# Designing a minibinder, mutation by mutation

The target is a glyoxalase/fosfomycin resistance/dioxygenase domain-containing protein.

Target sequence: MQLNHYLNFQGQAEQAFNFYKSVFGGEFGMLSRYGDMPAPEGVTLSEADKNLVLHVSLPINEYTVLMASDTNDQFCAPNSVFTQGNNHYISINLEKDEQEKAKQLFDALSVNGQIEMPLEKTFWGALYGAFTDQFGIKWMVNCQLDT

Starting binder: MTLEEAKKIFRKFLEAYKQFLQQAQFLSDEEEIEELKDDLVEFYLRNGAKSAEVKWRKEKNGMKITINGYELYPLNQ

Predicted structure:
Amino acid sequence: MQLNHYLNFQGQAEQAFNFYKSVFGGEFGMLSRYGDMPAPEGVTLSEADKNLVLHVSLPINEYTVLMASDTNDQFCAPNSVFTQGNNHYISINLEKDEQEKAKQLFDALSVNGQIEMPLEKTFWGALYGAFTDQFGIKWMVNCQLDT
Amino acid sequence: MTLEEAKKIFRKFLEAYKQFLQQAQFLSDEEEIEELKDDLVEFYLRNGAKSAEVKWRKEKNGMKITINGYELYPLNQ
Repeated sequence: MQLNHYLNFQGQAEQAFNFYKSVFGGEFGMLSRYGDMPAPEGVTLSEADKNLVLHVSLPINEYTVLMASDTNDQFCAPNSVFTQGNNHYISINLEKDEQEKAKQLFDALSVNGQIEMPLEKTFWGALYGAFTDQFGIKWMVNCQLDT
Repeated sequence: MTLEEAKKIFRKFLEAYKQFLQQAQFLSDEEEIEELKDDLVEFYLRNGAKSAEVKWRKEKNGMKITINGYELYPLNQ
């Protein structure tokens, strides 16, 4: 069994995932758009709607894949309303020999975002920080320092 | 069919295609992916498509859908 994050955006999924790719590296596993499905006779998609992301995946490592789609009121589940939440974090957990990577990830992902807890040594000797990124996704970075 | 019916079918097919992509990306066995693709085509045919065709290929870091096409019955209007 594997748990993965599936994110929703209101049109920013590609921008967000290009940003995440620039930070984490790698290649998209899939990138499909609403416009990749042909519209039937009489149905017209705007150029903006055609470019909305239907599904994107970014493998991070052997065990973790980030995924997302764009929501659109016209083509999404009828009673669905997009709401940016504050009750979910993605936790990045790093080993004690990865302190520089922890700082690099924190600084890069938090650009133009809101730092909630600066990345600092905790009383028990871990680096820990938390932030909301520029796309509204909440992250924690935790790196063990000693033992 | 009516234009409103065609719009409802389009939304239904978008959702089915999205679900196909989500499931297929975790499959490594090409026979399993091909079976899932056949299920998608059958779903299109059972839910308003006159014809349908889906094709895919495996890539280094994922897969690519090379064809995702269908044809609906003509509009009545």

Every structure and binding outcome here is a computer prediction, not a measurement.

## Step 1: L21I+Q22S+N61D

In the binder's first helix, L21 touches target M30 and H55, and Q22 touches target Y6; loop residue N61 meets target E27. Before I order this variant, tell me: does it hurt predicted binding?

Prediction: No, it's essentially neutral. I21 keeps only H55, S22 grazes it, and D61 loses its partner, suggesting these contacts tolerate some trimming. The starting binder remains the working design.

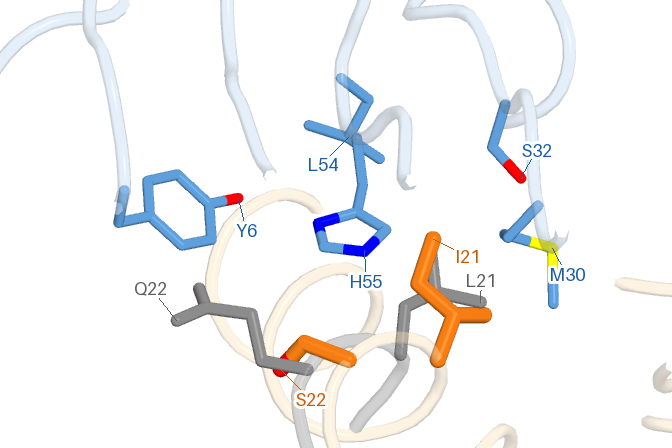
L21I+Q22S near target Y6, M30 and H55, with old side chains gray, new ones orange and target residues blue. These views use one predicted model apiece and draw its polar contacts as dashes; the description keeps to bonds found in a majority of the models.

## Step 2: L21E+Q25M+L75M

Along the helix from L21, Q25 touches target M30 and M67 and hydrogen-bonds to H55 and S57. Binder loop residue L75 meets target E41. Would one anticipate weaker binding than the working design's?

Prediction: Yes, weaker binding is anticipated. The pose shifts: E21 bonds to target S32, M25 lies against target V65 and M67, and M75 disengages. Losing Q25's hydrogen bonds may contribute.

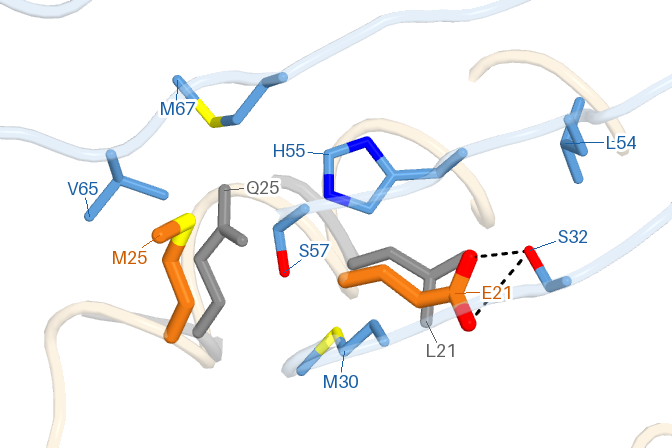
Q25M+L21E near target S32, H55, S57 and M67.

## Step 3: F10I+Y44L+N68K

F10, in the first helix, nestles among target M37, A39, P40, V43, L45 and F75. Y44, in the second, touches target M37; strand residue N68 skims target D36 through P38. Judge this variant: does predicted binding drop?

Prediction: Yes, it drops steeply, and the binder cannot be placed reliably. Removing the well-surrounded F10 ring is a plausible cause, though three mutations share suspicion.

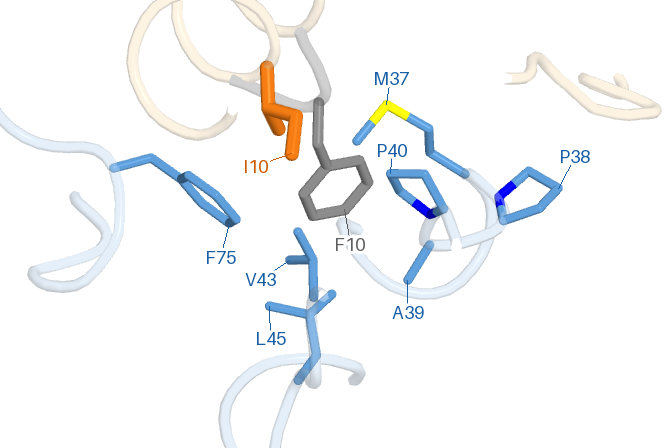
F10I among target M37, P40, V43 and F75.

## Step 4: K7R+L14F+Y70F

In the first helix, K7 grazes target V43 and L14 contacts target Y34, M37 and F75. Strand residue Y70 touches target M37 and P38, hydrogen-bonding to the latter's backbone. True or false: these mutations weaken predicted binding.

Prediction: True, it becomes much weaker, with no trustworthy complex. F70 lacks the hydrogen-bonding hydroxyl, and F14 may be too bulky here.

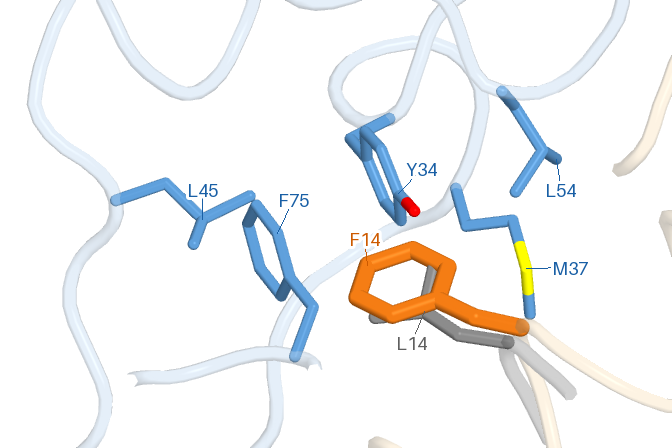
L14F beside target Y34, M37 and F75.

## Step 5: R11K+L14F+F26S

L14F returns with changes to helix neighbors R11, which rests on target F75, and F26, which rests on target M67. Does this improve predicted binding, or is it a liability?

Prediction: It's a liability. The binder docks differently, with K11 bonding to target S69, F14 against target M30, S32, L54 and H55, and S26 unengaged. Both L14F variants lose the original pose, hinting that the ring fits poorly.

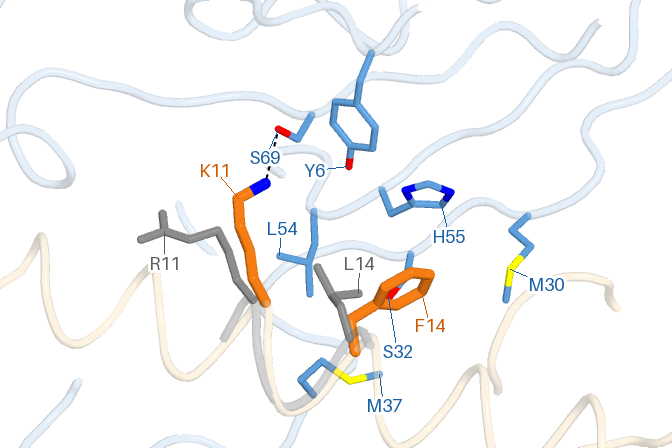
L14F+R11K near target M30, L54 and S69, with the old binder laid onto the new pose.

## Step 6: F10T

Only F10 changes, in its hydrophobic pocket between the target's M37–L45 loop and F75. Does the variant show enhanced predicted affinity?

Prediction: No, greatly diminished, and no dependable binding mode emerges. Small, polar threonine probably leaves the pocket unfilled.

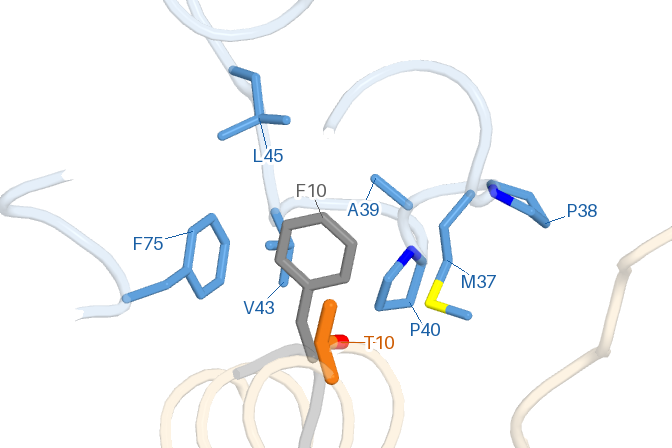
F10T among target M37, P40, L45 and F75.

## Step 7: A6K+F10L+P74Y

Alongside the pocket residue F10, helical A6 brushes target P40 and V43, and loop residue P74 brushes target E41. Before this goes on the order sheet, does it hurt predicted binding?

Prediction: Yes, binding suffers badly, and the binder's placement is uncertain. Leucine may not replace a broad ring, although either accompanying mutation could also interfere.

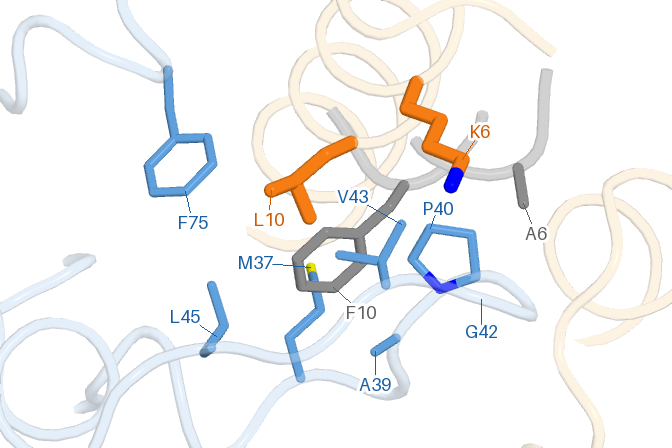
F10L+A6K near target P40, G42 and V43.

## Step 8: F10V

Valine is shaped like threonine but wholly nonpolar. Placed where F10 meets target M37, V43 and F75, would one anticipate weaker binding?

Prediction: Yes, far weaker, again without a credible complex. Hydrophobicity alone seems insufficient; the pocket apparently needs phenylalanine's size and shape.

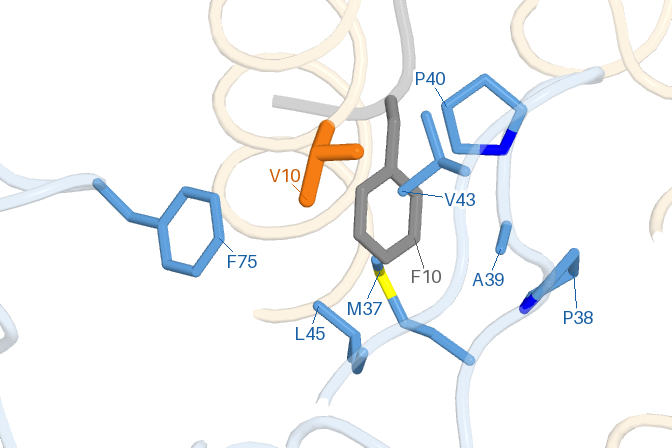
F10V among target M37, V43, L45 and F75.

## Step 9: K7L+Q22V+P74G

Binder K7 and P74 lightly brush target V43 and E41, respectively, while Q22 touches target Y6. What is your verdict: does predicted binding drop?

Prediction: No, it holds steady. L7 settles against target V43 and V22 reaches target Y6 and H55, while G74 disengages and binder Y70 loses target P38. Gains and losses may cancel. The working design is unchanged.

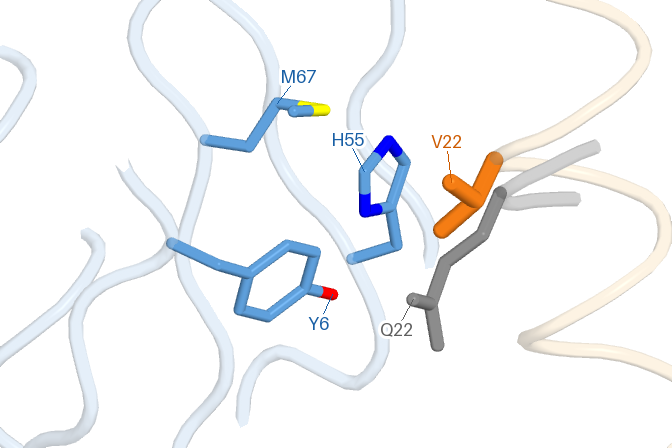
Q22V near target Y6 and H55.

## Step 10: L14M+Q25E+K64L

L14 sits against target Y34, M37 and F75, and Q25 bonds to target H55 and S57. K64, on the binder's second strand, has no stable partner. True or false: predicted binding weakens.

Prediction: False, it strengthens, and this becomes the working design. Flexible M14 adds target L54, while E25 retains target M30 and the S57 bond. L64 touches M30 and forms a backbone-to-backbone hydrogen bond with target G29. Fuller packing and that strand anchor could both help, but neither is isolated.

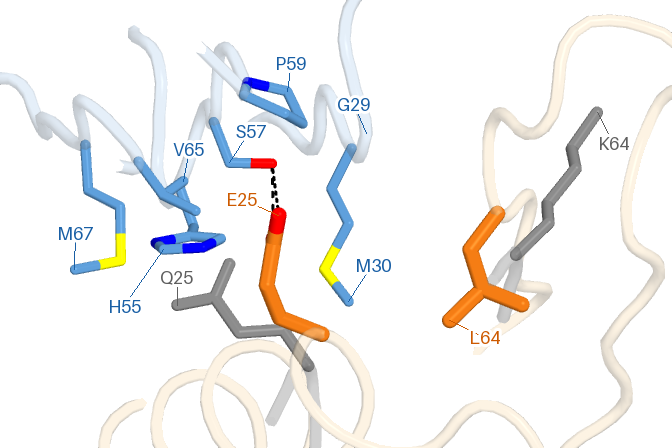
Q25E+K64L near target G29, M30, H55 and S57.

## Step 11: Y44F

In the new working design, binder Y44 no longer holds a target contact. Is removing its hydroxyl a predicted improvement or a liability?

Prediction: It's a liability. F44 only grazes target M37. Binder I67 gains target M37 and P38, but binder A6, M14 and M63 each lose a contact, so the cost may be indirect.

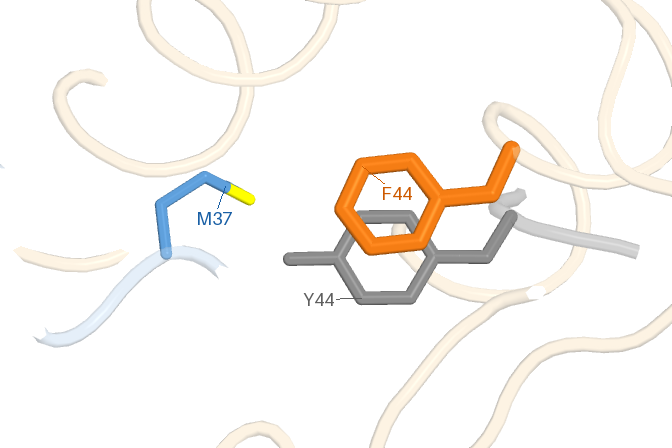
Y44F beside target M37.

## Step 12: F13I+N61D+Y70D

Helical F13 skims target M37, N61 meets target E27, and Y70 holds target M37 and P38. Is predicted affinity enhanced?

Prediction: No, sharply diminished. I13 contacts M37, but D61 and D70 have no lasting partners, and binder L64 loses its bond to target G29. Since N61D appeared in a neutral variant, losing Y70's ring and hydrogen bond is the likelier cause.

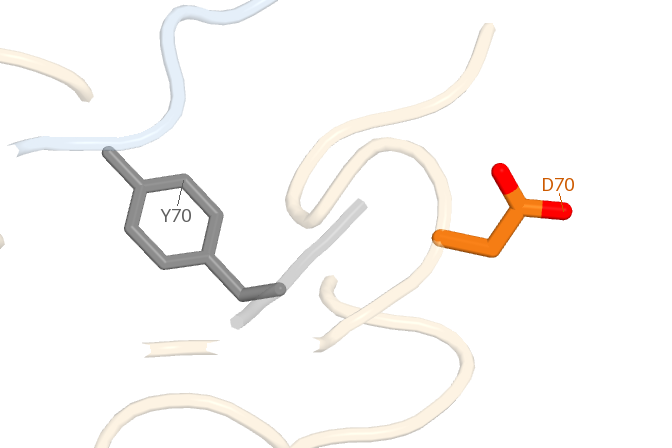
Y70D, with the old binder laid onto the new pose and no target residue close enough to draw.

## Step 13: Q22M+Y44F+T66V

Q22 now touches target Y6 and H55, Y44 remains unengaged, and strand residue T66 skims target S32. Before I order it, does this combination hurt predicted binding?

Prediction: No, it actually helps, and all three mutations carry forward. M22 keeps both partners, F44 grazes target M37, and V66 makes no lasting contact. Binder N61 gains a bond to target F28's backbone. Methionine may suit the neighboring rings, but the contacts don't clearly explain the gain, especially as Y44F alone hurt.

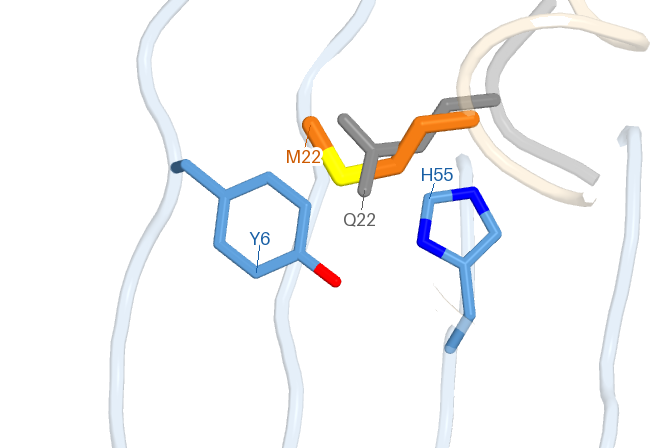
Q22M beside target Y6 and H55.

## Step 14: F10R+E59A+K60Y

F10 fills its pocket beside target M37, E59 on the first strand has no regular partner, and loop residue K60 brushes target E27. Should one anticipate weaker binding?

Prediction: Yes, much weaker, with no convincing docked arrangement. Like the other replacements for F10, arginine probably fits poorly, and it brings charge into a nonpolar site.

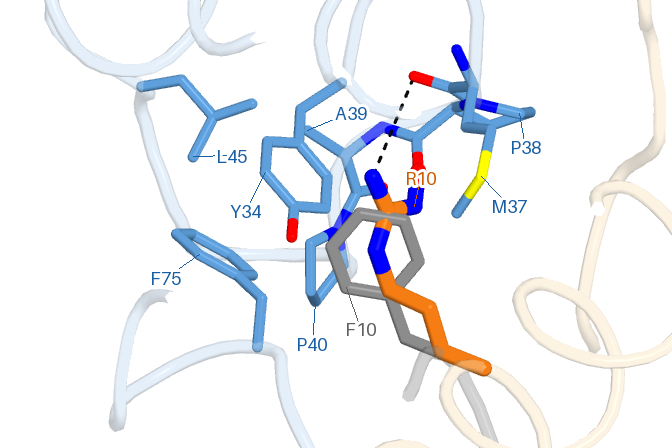
F10R among target Y34, M37, P40 and F75.

## Step 15: N68V

N68, on the second strand, makes only glancing contact with target P38. Judge the valine variant: does predicted binding drop?

Prediction: No, it climbs, giving a new working design. V68 rests against target M37, binder F10 adds target P38, and binder M63 regains target M30 and L31, though a few other contacts fade. Nonpolar, strand-favoring valine plausibly suits a methionine neighbor better.

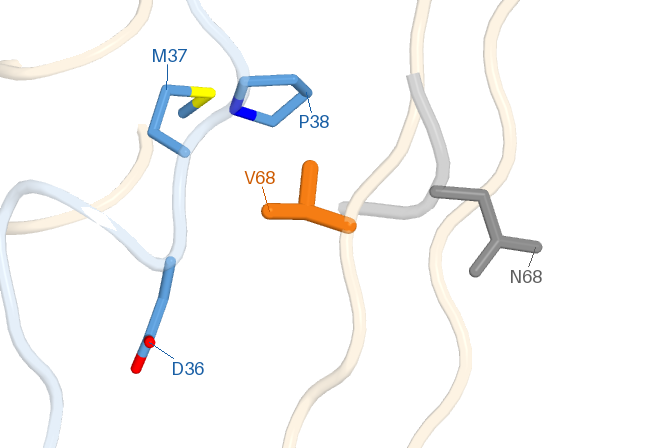
N68V near target D36, M37 and P38.

## Step 16: L72I

Loop residue L72 leans on target P40. True or false: its isomer makes a weaker predicted binder.

Prediction: True, it becomes weaker. I72 keeps P40 and some contacts appear elsewhere, but binder M14 loses target L54 and binder E25 loses a hydrogen bond to target H55. The altered branching may nudge the whole interface.

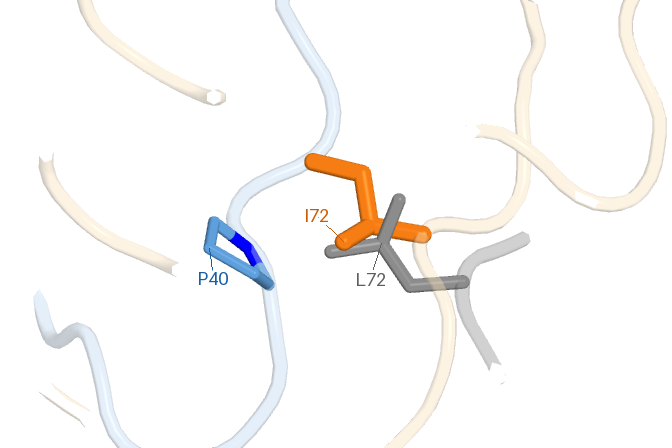
L72I against target P40.

## Step 17: K7W

Binder K7 now lies against target V43. Does tryptophan improve predicted binding, or is it a liability?

Prediction: It's a liability. W7 keeps V43 and reaches target Q74, but binder F10 and R11 both lose target F75, and binder M14 loses target L54. The large ring seems to disturb more valuable packing.

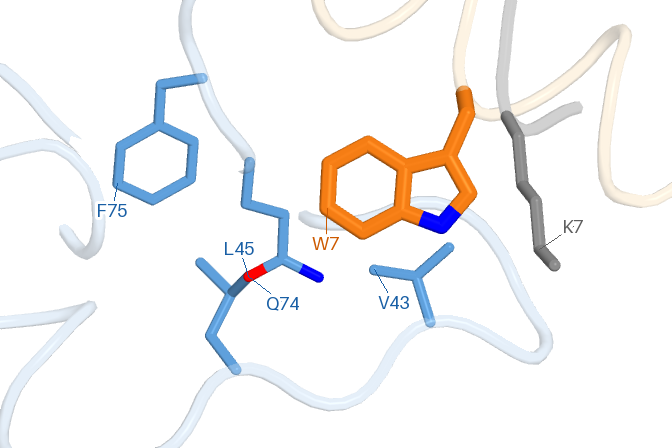
W7 replacing K7 near target V43, Q74 and F75.

## Step 18: F13M+K18R+F44H

F13 and F44 both skim target M37. K18, in the first helix, touches target Y6 and L54 and hydrogen-bonds to S69. Does this variant show enhanced predicted affinity?

Prediction: No, greatly diminished. M13 contacts M37 and H44 still skims it, but R18 retains only L54. Arginine's broader tip may not fit between Y6 and S69, though the other mutations could contribute.

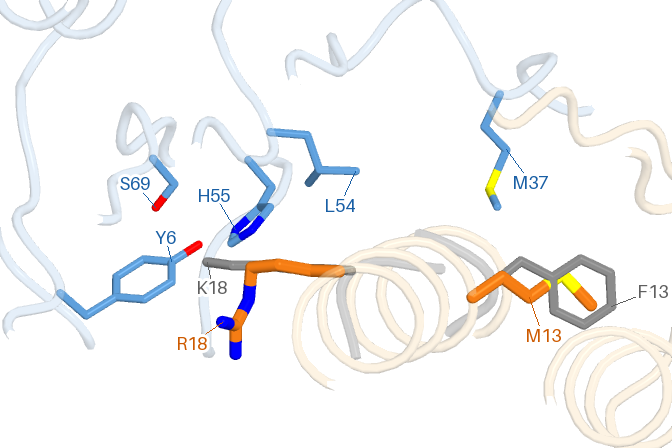
K18R+F13M near target Y6, M37, L54 and S69.

## The resulting design

The best design, from step 15, carries L14M+Q22M+Q25E+Y44F+K64L+T66V+N68V. It is predicted to bind far better than the start, with a confidently modelled interface.

Final sequence: MTLEEAKKIFRKFMEAYKQFLMQAEFLSDEEEIEELKDDLVEFFLRNGAKSAEVKWRKEKNGMLIVIVGYELYPLNQ

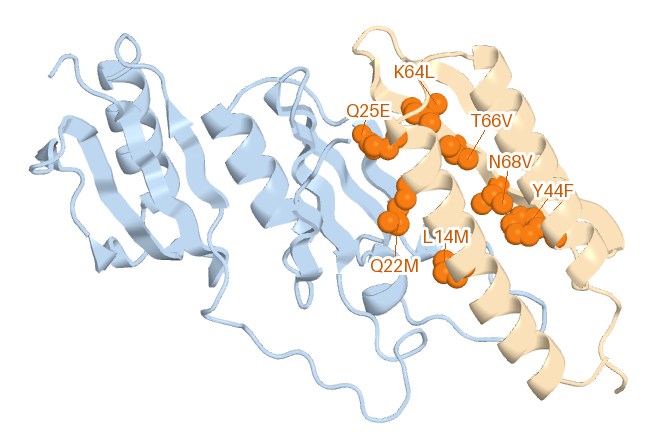
The final complex, with the target pale blue, the binder pale orange and side chains that differ from the start as orange spheres.

## What this target wants

Above all, the predictions favor phenylalanine at binder position 10, enclosed by the target's M37–V43 loop and F75. Around target M37, they favor nonpolar company: flexible methionine at 14, valine at 68, and tyrosine at 70, which also bonds to target P38's backbone.

Across the target's strands, the favored design keeps K18 for target S69, a hydrogen-bonding side chain at 25 for target H55 and S57, and leucine at 64 beside target G29 and M30. These preferences, like those at 14 and 70, rest on combined mutations and are less certain. Position 22 appears tolerant.

The predictions argue against smaller or charged residues at 10, bulky rings at 7 and probably 14, and isoleucine at 72. A new contact is worth little if it unseats the central packing.